# Fitting an antibody to a helical patch on a RelE/ParE toxin

The target, a bacterial RelE/ParE family toxin from a type II toxin-antitoxin system, presents helices on which hydrophobic side chains lie among acidic ones. A binder has to cover the nonpolar surface without stranding those charges away from water. Every structure and binding effect here is computed, and none is measured.

Target sequence: MTDRVKTLIPRQAANQDAADAVDYLVREAGLEVALRFIEAFEDACLHISTHPESGSPRFGWELDRPGLRVWPVQGFGYLAFYYVEEDFVDLWRVLHTSRDIPSSLLGYLTD

Starting antibody Fv: VH: QVQLQESGPGLVKPSETLSLTCTVSGSPLSDLIIHWVRQPPGKGLEGLGVIWKRGFVLYNSALMSRVTISKDNSKSQVSLKMSSLTAADTAVYYCARLEGYGEADVWGQGTTVTVSS VL: DIQMTQSPSSLSASLGDRVTISCSASQGINKYLNWYQQKPDGTVKLLIYYASSLQSGVPSRFSGSGSGTDYTLTISSLQPEDIATYYCQQSQGFPLTFGGGTKLEIK

Predicted structure:
Amino acid sequence: MTDRVKTLIPRQAANQDAADAVDYLVREAGLEVALRFIEAFEDACLHISTHPESGSPRFGWELDRPGLRVWPVQGFGYLAFYYVEEDFVDLWRVLHTSRDIPSSLLGYLTD
Amino acid sequence: QVQLQESGPGLVKPSETLSLTCTVSGSPLSDLIIHWVRQPPGKGLEGLGVIWKRGFVLYNSALMSRVTISKDNSKSQVSLKMSSLTAADTAVYYCARLEGYGEADVWGQGTTVTVSS
Amino acid sequence: DIQMTQSPSSLSASLGDRVTISCSASQGINKYLNWYQQKPDGTVKLLIYYASSLQSGVPSRFSGSGSGTDYTLTISSLQPEDIATYYCQQSQGFPLTFGGGTKLEIK
Repeated sequence: MTDRVKTLIPRQAANQDAADAVDYLVREAGLEVALRFIEAFEDACLHISTHPESGSPRFGWELDRPGLRVWPVQGFGYLAFYYVEEDFVDLWRVLHTSRDIPSSLLGYLTD
Repeated sequence: QVQLQESGPGLVKPSETLSLTCTVSGSPLSDLIIHWVRQPPGKGLEGLGVIWKRGFVLYNSALMSRVTISKDNSKSQVSLKMSSLTAADTAVYYCARLEGYGEADVWGQGTTVTVSS
Repeated sequence: DIQMTQSPSSLSASLGDRVTISCSASQGINKYLNWYQQKPDGTVKLLIYYASSLQSGVPSRFSGSGSGTDYTLTISSLQPEDIATYYCQQSQGFPLTFGGGTKLEIK
């Protein structure tokens, strides 16, 4: 079946989240780690664009945000939160699991 | 051989939006990381933002409210847009390819933008 | 932002002289320091990357050194074609920032 790549449009807050993650990683782990984060983040965005229905919908239910989906930034403690629209993917936020997400909600990621 | 070429309007009026294009040849743009840099007359170089292979952008925070960088890999073009222009935005604008140590190893020739009423 | 301070701002030297240009960062940059040459026509060219690695096609009279916050570019024997403005740039952190430049003239 033809995979329809949807344009991913990041909200300003999502762009800032990713920039903040890069700044944090440069300070705490060094430039090489921050560059690997950027690659992993871009891979996550490509996946979301290509397979938008694959992200977990569980956070949408718990946060009372219908349609919200989540995909991990592989190898890092960050999650990409997004909505699937008719013609595009709406990248809402990029949040750190331990810093930005209540621990009670993290159980959905480990189950 | 990777080559970069900037193009733009030359003269623009204050309060308008600047639109510049960096055209890439000799390699797929999807493999490249591009840095936009400007140089006001008689002054040094100032980075505006970096766009990664699939479109992630880190902006210079001093300018990010007015600057948008995007790319169209199918056209081999990187775009810079800057709103709310003032005379302080008069500069030569360059695009450059970044490599693994954050070095700009290929530069365009630069395009001069003058903001004047 | 990491600030880059470059000195001197201008320099006049004779052909064959050894020329040294300094660049200082506001914090340690772990050798993520690159040097560029800008010719009077505006053409920009990479000379040195990662503090001391010579870019392909650049004459061996150019060299770089340094660590931590303090870095130098050296031209061992000044040639007529070296008339240019030289810039350092850090790549330790974003935004990528440049020194103020050193304008090199020949006496």

Numbering is sequential along each chain. Each variant is built on and compared with the template, the best design so far, and replaces it only if predicted to be better.

## CDR-H2 and the light-chain loops

Does light-chain F94T compromise recognition of the target?

Prediction: Yes, severely. In the template, this CDR-L3 phenylalanine rests against target V22 and L31. The variant has no reliable pose, perhaps because threonine is too short and polar to cover them.

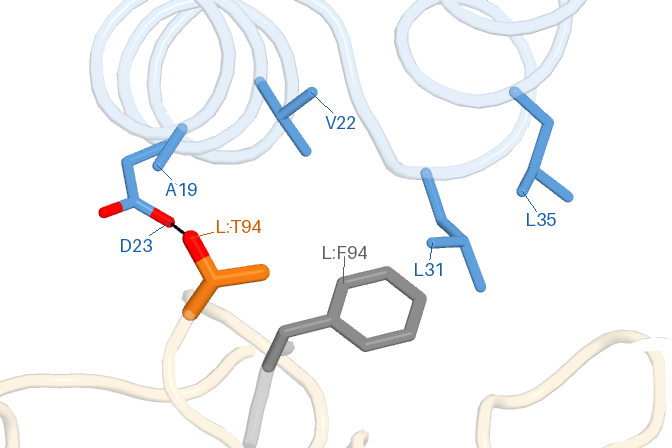
Light-chain F94T near target V22 and L31, with the old side chain gray, the new one orange and target residues blue. The close-ups each come from a single predicted structure, whose polar contacts are dashed; the description keeps to bonds found in a majority of the models.

Would swapping the template for heavy-chain F56S improve binding?

Prediction: No, it is a large setback. This CDR-H2 ring lies against target A18, V22, I38, F41 and E42, while its backbone hydrogen-bonds to E42. Serine probably leaves that largely nonpolar hollow empty, and the binder's placement becomes uncertain.

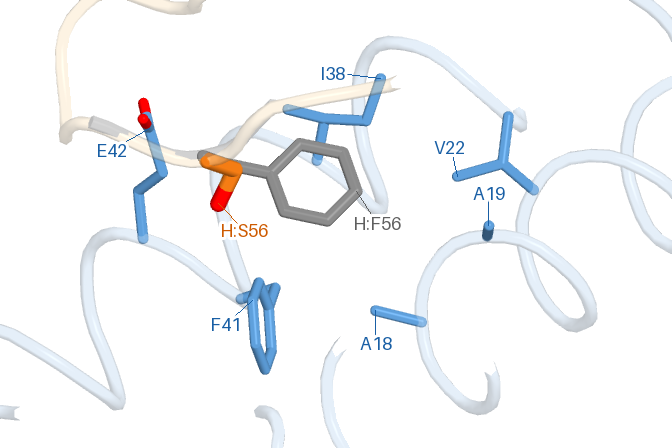
Heavy-chain F56S laid onto the template's pose, near target V22, I38 and F41.

Is light-chain Y32F a substitution I would regret ordering?

Prediction: Probably; binding gets much worse. The CDR-L1 tyrosine touches target L31, and with phenylalanine no dependable complex emerges. Only the hydroxyl is removed, which suggests a polar role that the starting contacts do not reveal.

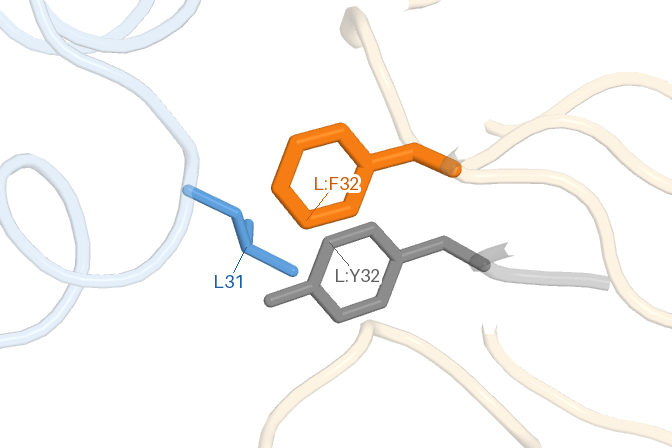
Light-chain Y32F beside target L31.

Could heavy-chain W52V + F56L boost affinity?

Prediction: No, it likely falls sharply. In CDR-H2, W52 covers target I38, which F56 also touches. Smaller aliphatic groups give no trustworthy pose, plausibly through lost packing, although this variant cannot apportion the blame.

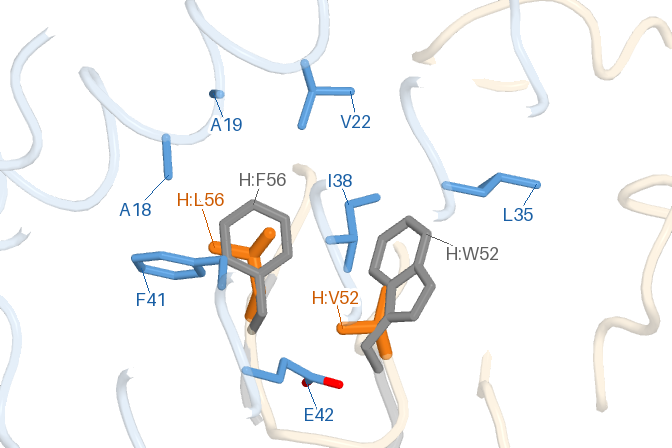
Heavy-chain W52V + F56L laid onto the template's pose, near target I38, F41 and E42.

Does light-chain F94I compromise recognition?

Prediction: Yes, badly. Isoleucine is hydrophobic, yet like threonine it leaves the docking unresolved. Spanning target V22 and L31 seems to take the reach or flat shape of the phenyl ring.

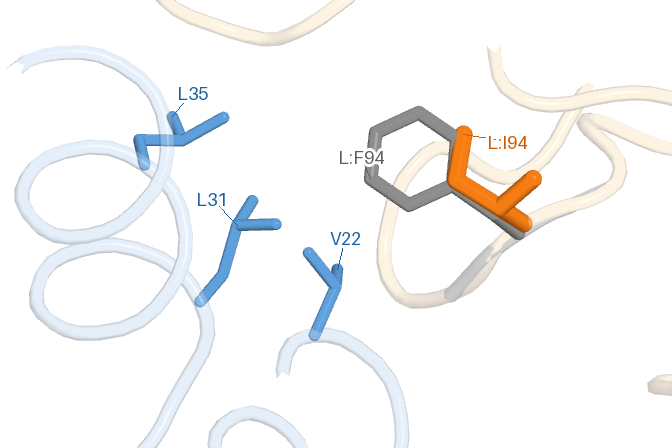
Light-chain F94I laid onto the template's pose, near target V22, L31 and L35.

Would heavy-chain F56Y improve on the template?

Prediction: No, it is a major step back. The ring remains, but the binder has no convincing placement. The hollow around target I38 and F41 may offer a hydroxyl neither room nor a hydrogen-bond partner.

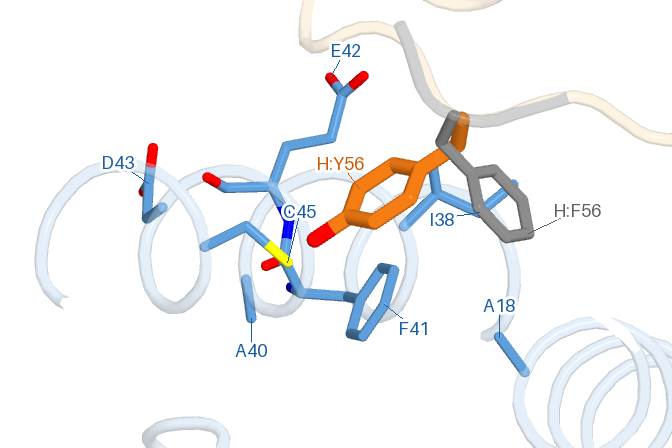
Heavy-chain F56Y laid onto the template's pose, near target I38, F41 and E42.

Would I regret ordering heavy-chain L58V?

Prediction: Probably; binding is far weaker. This CDR-H2 leucine reaches target A19, whereas the valine variant yields no credible pose. Valine is shorter and branches next to the backbone, so it may miss the small alanine or disturb the loop.

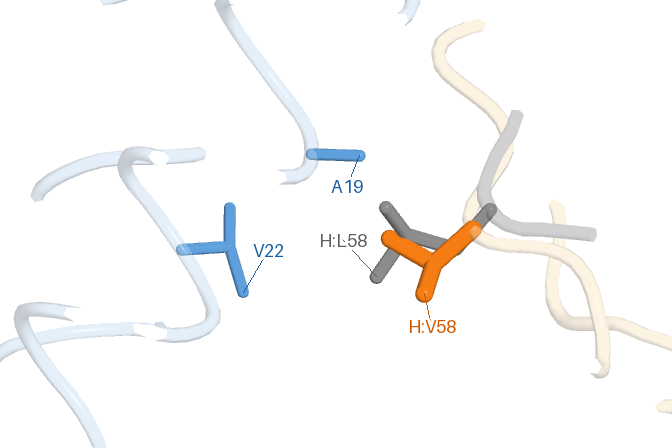
Heavy-chain L58V near target A19 and V22.

## CDR-H3 and the surrounding loops

Could heavy-chain Y101T boost affinity?

Prediction: Yes, likely by a wide margin, and this variant becomes the template. The CDR-H3 tyrosine has no lasting target contact, while threonine grazes target L31. So faint a touch hardly explains the gain; removing a bulky ring may let the loop settle.

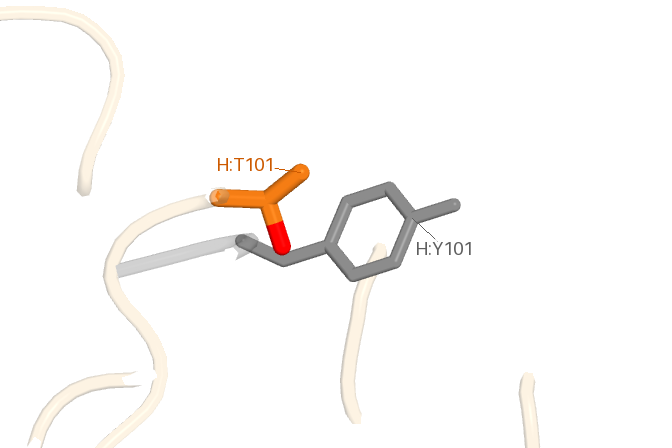
Heavy-chain Y101T, with no target residue close enough to be drawn.

Does heavy-chain F56L on its own compromise recognition?

Prediction: Yes, greatly. Leucine keeps target F41 and E42 but loses A18, V22, I38 and the backbone hydrogen bond. Heavy-chain K53 gains a backbone hydrogen bond to target E42, which apparently cannot compensate for a partly filled hollow.

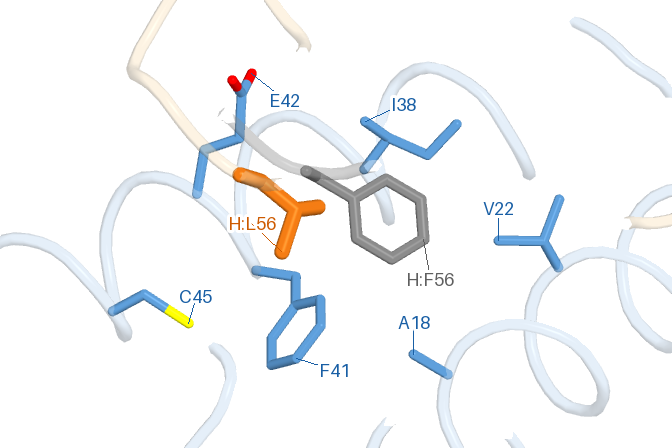
Heavy-chain F56L among target A18, V22, I38, F41 and E42.

Would swapping the template for light-chain F94W improve binding?

Prediction: No, it is a large setback. Tryptophan gives up target V22 and only brushes V26 and L31, while light-chain Y32 loses target L31. Heavy-chain W52 and T101 gain packing on target L35 and E32 respectively, and heavy-chain K53 forms a salt bridge with target E39. The larger ring seems to shift the binder into a poorer fit despite these additions.

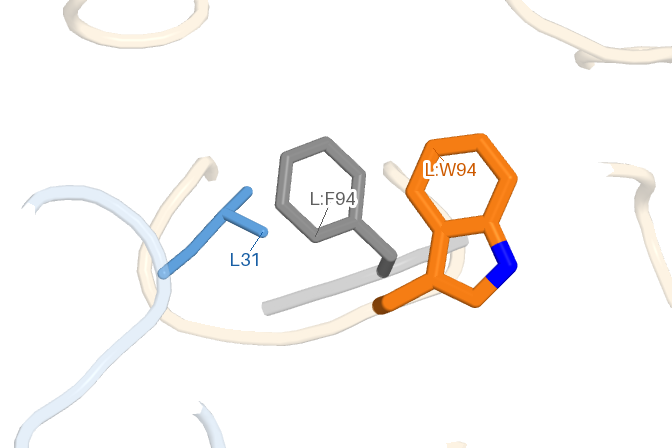
Light-chain F94W near target L31, with the old binder laid onto the new pose.

Is heavy-chain I33V an order I would regret?

Prediction: No, it improves binding and becomes the template. Neither residue at this CDR-H1 position holds a target contact, but heavy-chain T101 now sits firmly against target L31. The effect looks indirect: one fewer carbon may give CDR-H3 room to move closer.

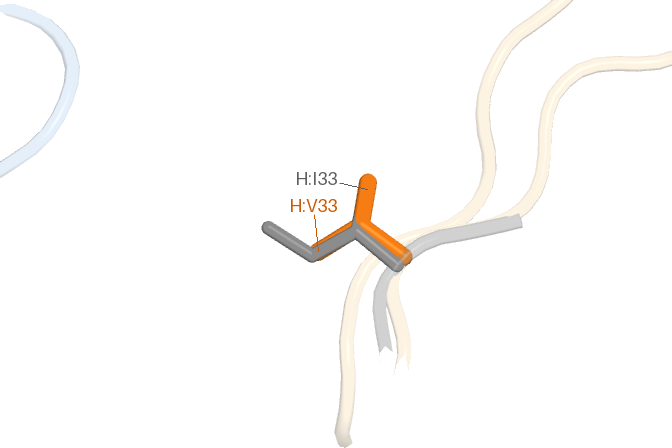
Heavy-chain I33V, with no target residue near enough to be shown.

Could the reversion heavy-chain T101Y boost affinity?

Prediction: No, it likely reduces it. Threonine's packing against target L31 disappears, and tyrosine again finds no stable contact. This supports the idea that a compact side chain fits here better.

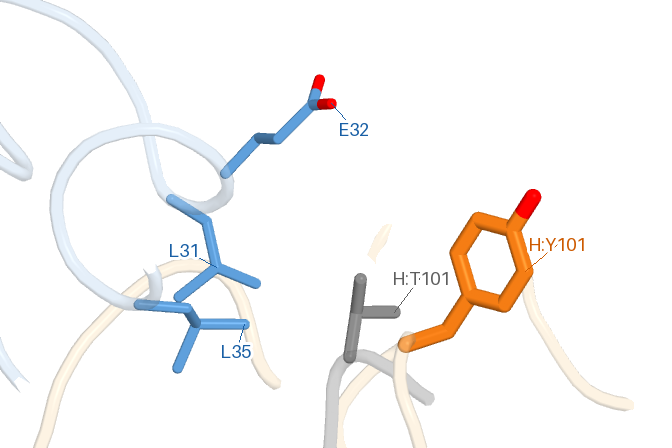
Heavy-chain T101Y near target L31, E32 and L35.

Does light-chain Y32G compromise recognition?

Prediction: Yes, severely. Glycine has no side chain to lay against target L31, and heavy-chain T101 loses that leucine too. The tyrosine may therefore both cover L31 and brace CDR-H3.

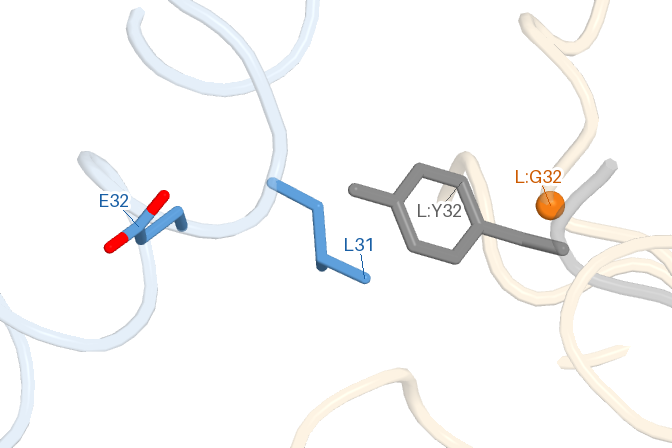
Light-chain Y32G near target L31 and E32.

## Around the target's acidic residues

Would heavy-chain R54Y + light-chain F94T improve on the template?

Prediction: No, it is far worse. In the starting complex, the CDR-H2 arginine lies along target E42 and L46, hydrogen-bonds to E42 through the backbone and forms a salt bridge with D43. Tyrosine lacks that charge, and the variant has no settled pose. However, light-chain F94T was already very damaging alone, so the cost of R54Y is unknown.

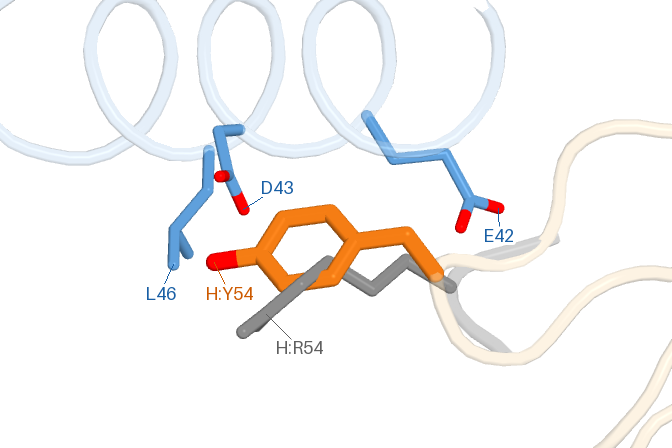
Heavy-chain R54Y laid onto the template's pose, near target E42, D43 and L46.

Would I regret ordering heavy-chain L58R + G102L?

Prediction: No, binding improves, and the pair joins the template. Arginine keeps the contact with target A19 and adds a salt bridge to D23. In CDR-H3, leucine meets target L35 where glycine made no steady contact, and neighbouring heavy-chain T101 gains target E32. Both charge pairing and nonpolar burial could help, but their shares cannot be separated.

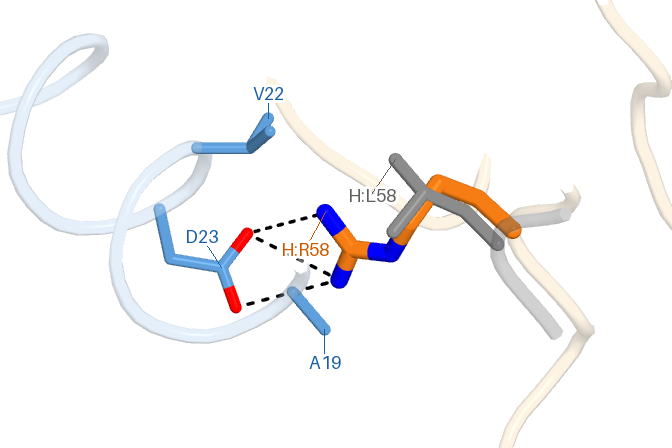
Heavy-chain L58R near target A19, V22 and D23.

Could heavy-chain R58M + T101A boost affinity?

Prediction: No, it likely stays about level, so the template stands. Methionine keeps target A19 and trades the D23 salt bridge for packing on V22. Alanine loses target E32 and only skims L31, while light-chain F94 picks up target V26. New nonpolar contacts may offset the losses, so the salt bridge appears replaceable in this combination.

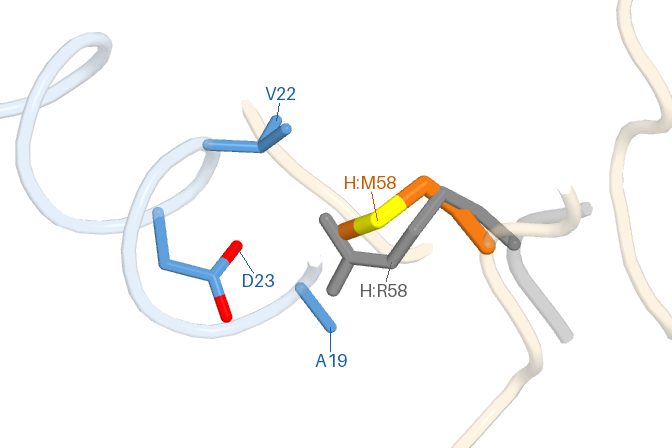
Heavy-chain R58M near target A19, V22 and D23.

## What this target wants from a binder

The best design carries heavy-chain I33V + L58R + Y101T + G102L and is predicted to bind far better than the start, with a confidently modelled interface.

Final sequence: VH: QVQLQESGPGLVKPSETLSLTCTVSGSPLSDLVIHWVRQPPGKGLEGLGVIWKRGFVRYNSALMSRVTISKDNSKSQVSLKMSSLTAADTAVYYCARLEGTLEADVWGQGTTVTVSS VL: DIQMTQSPSSLSASLGDRVTISCSASQGINKYLNWYQQKPDGTVKLLIYYASSLQSGVPSRFSGSGSGTDYTLTISSLQPEDIATYYCQQSQGFPLTFGGGTKLEIK

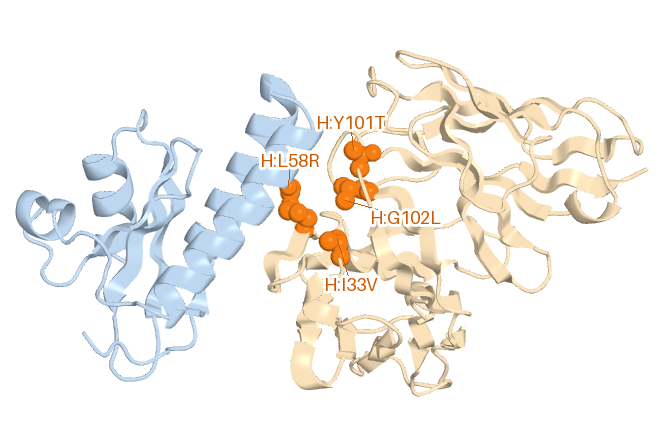
The final complex, with the target pale blue, the binder pale orange and side chains that differ from the start as orange spheres.

The predictions favor a closely fitted aromatic core: phenylalanine at heavy-chain 56, in the hollow by target V22, I38 and F41, and at light-chain 94, against target V22. Smaller and larger replacements alike fare poorly at both. They also favor tyrosine at light-chain 32, which in the final model covers target L31 and hydrogen-bonds to target E32, a possible reason why phenylalanine falls short.

Heavy-chain W52 covers target I38, and the backbone of heavy-chain 54 to 56 hydrogen-bonds to target E42. Heavy-chain R54 still lies along target E42 and L46, though its salt bridge is absent from the final model. Neither W52 nor R54 was changed alone, so keeping them is a precaution.

Around this core, the predictions favor a long side chain at heavy-chain 58 that reaches target A19, a compact one at heavy-chain 101 beside target L31, and valine at heavy-chain 33. Leucine at heavy-chain 102 covers target L35, though it was introduced only alongside L58R. They argue against valine at heavy-chain 58, tyrosine at heavy-chain 101, and assuming that a chemically similar residue can stand in for a core aromatic.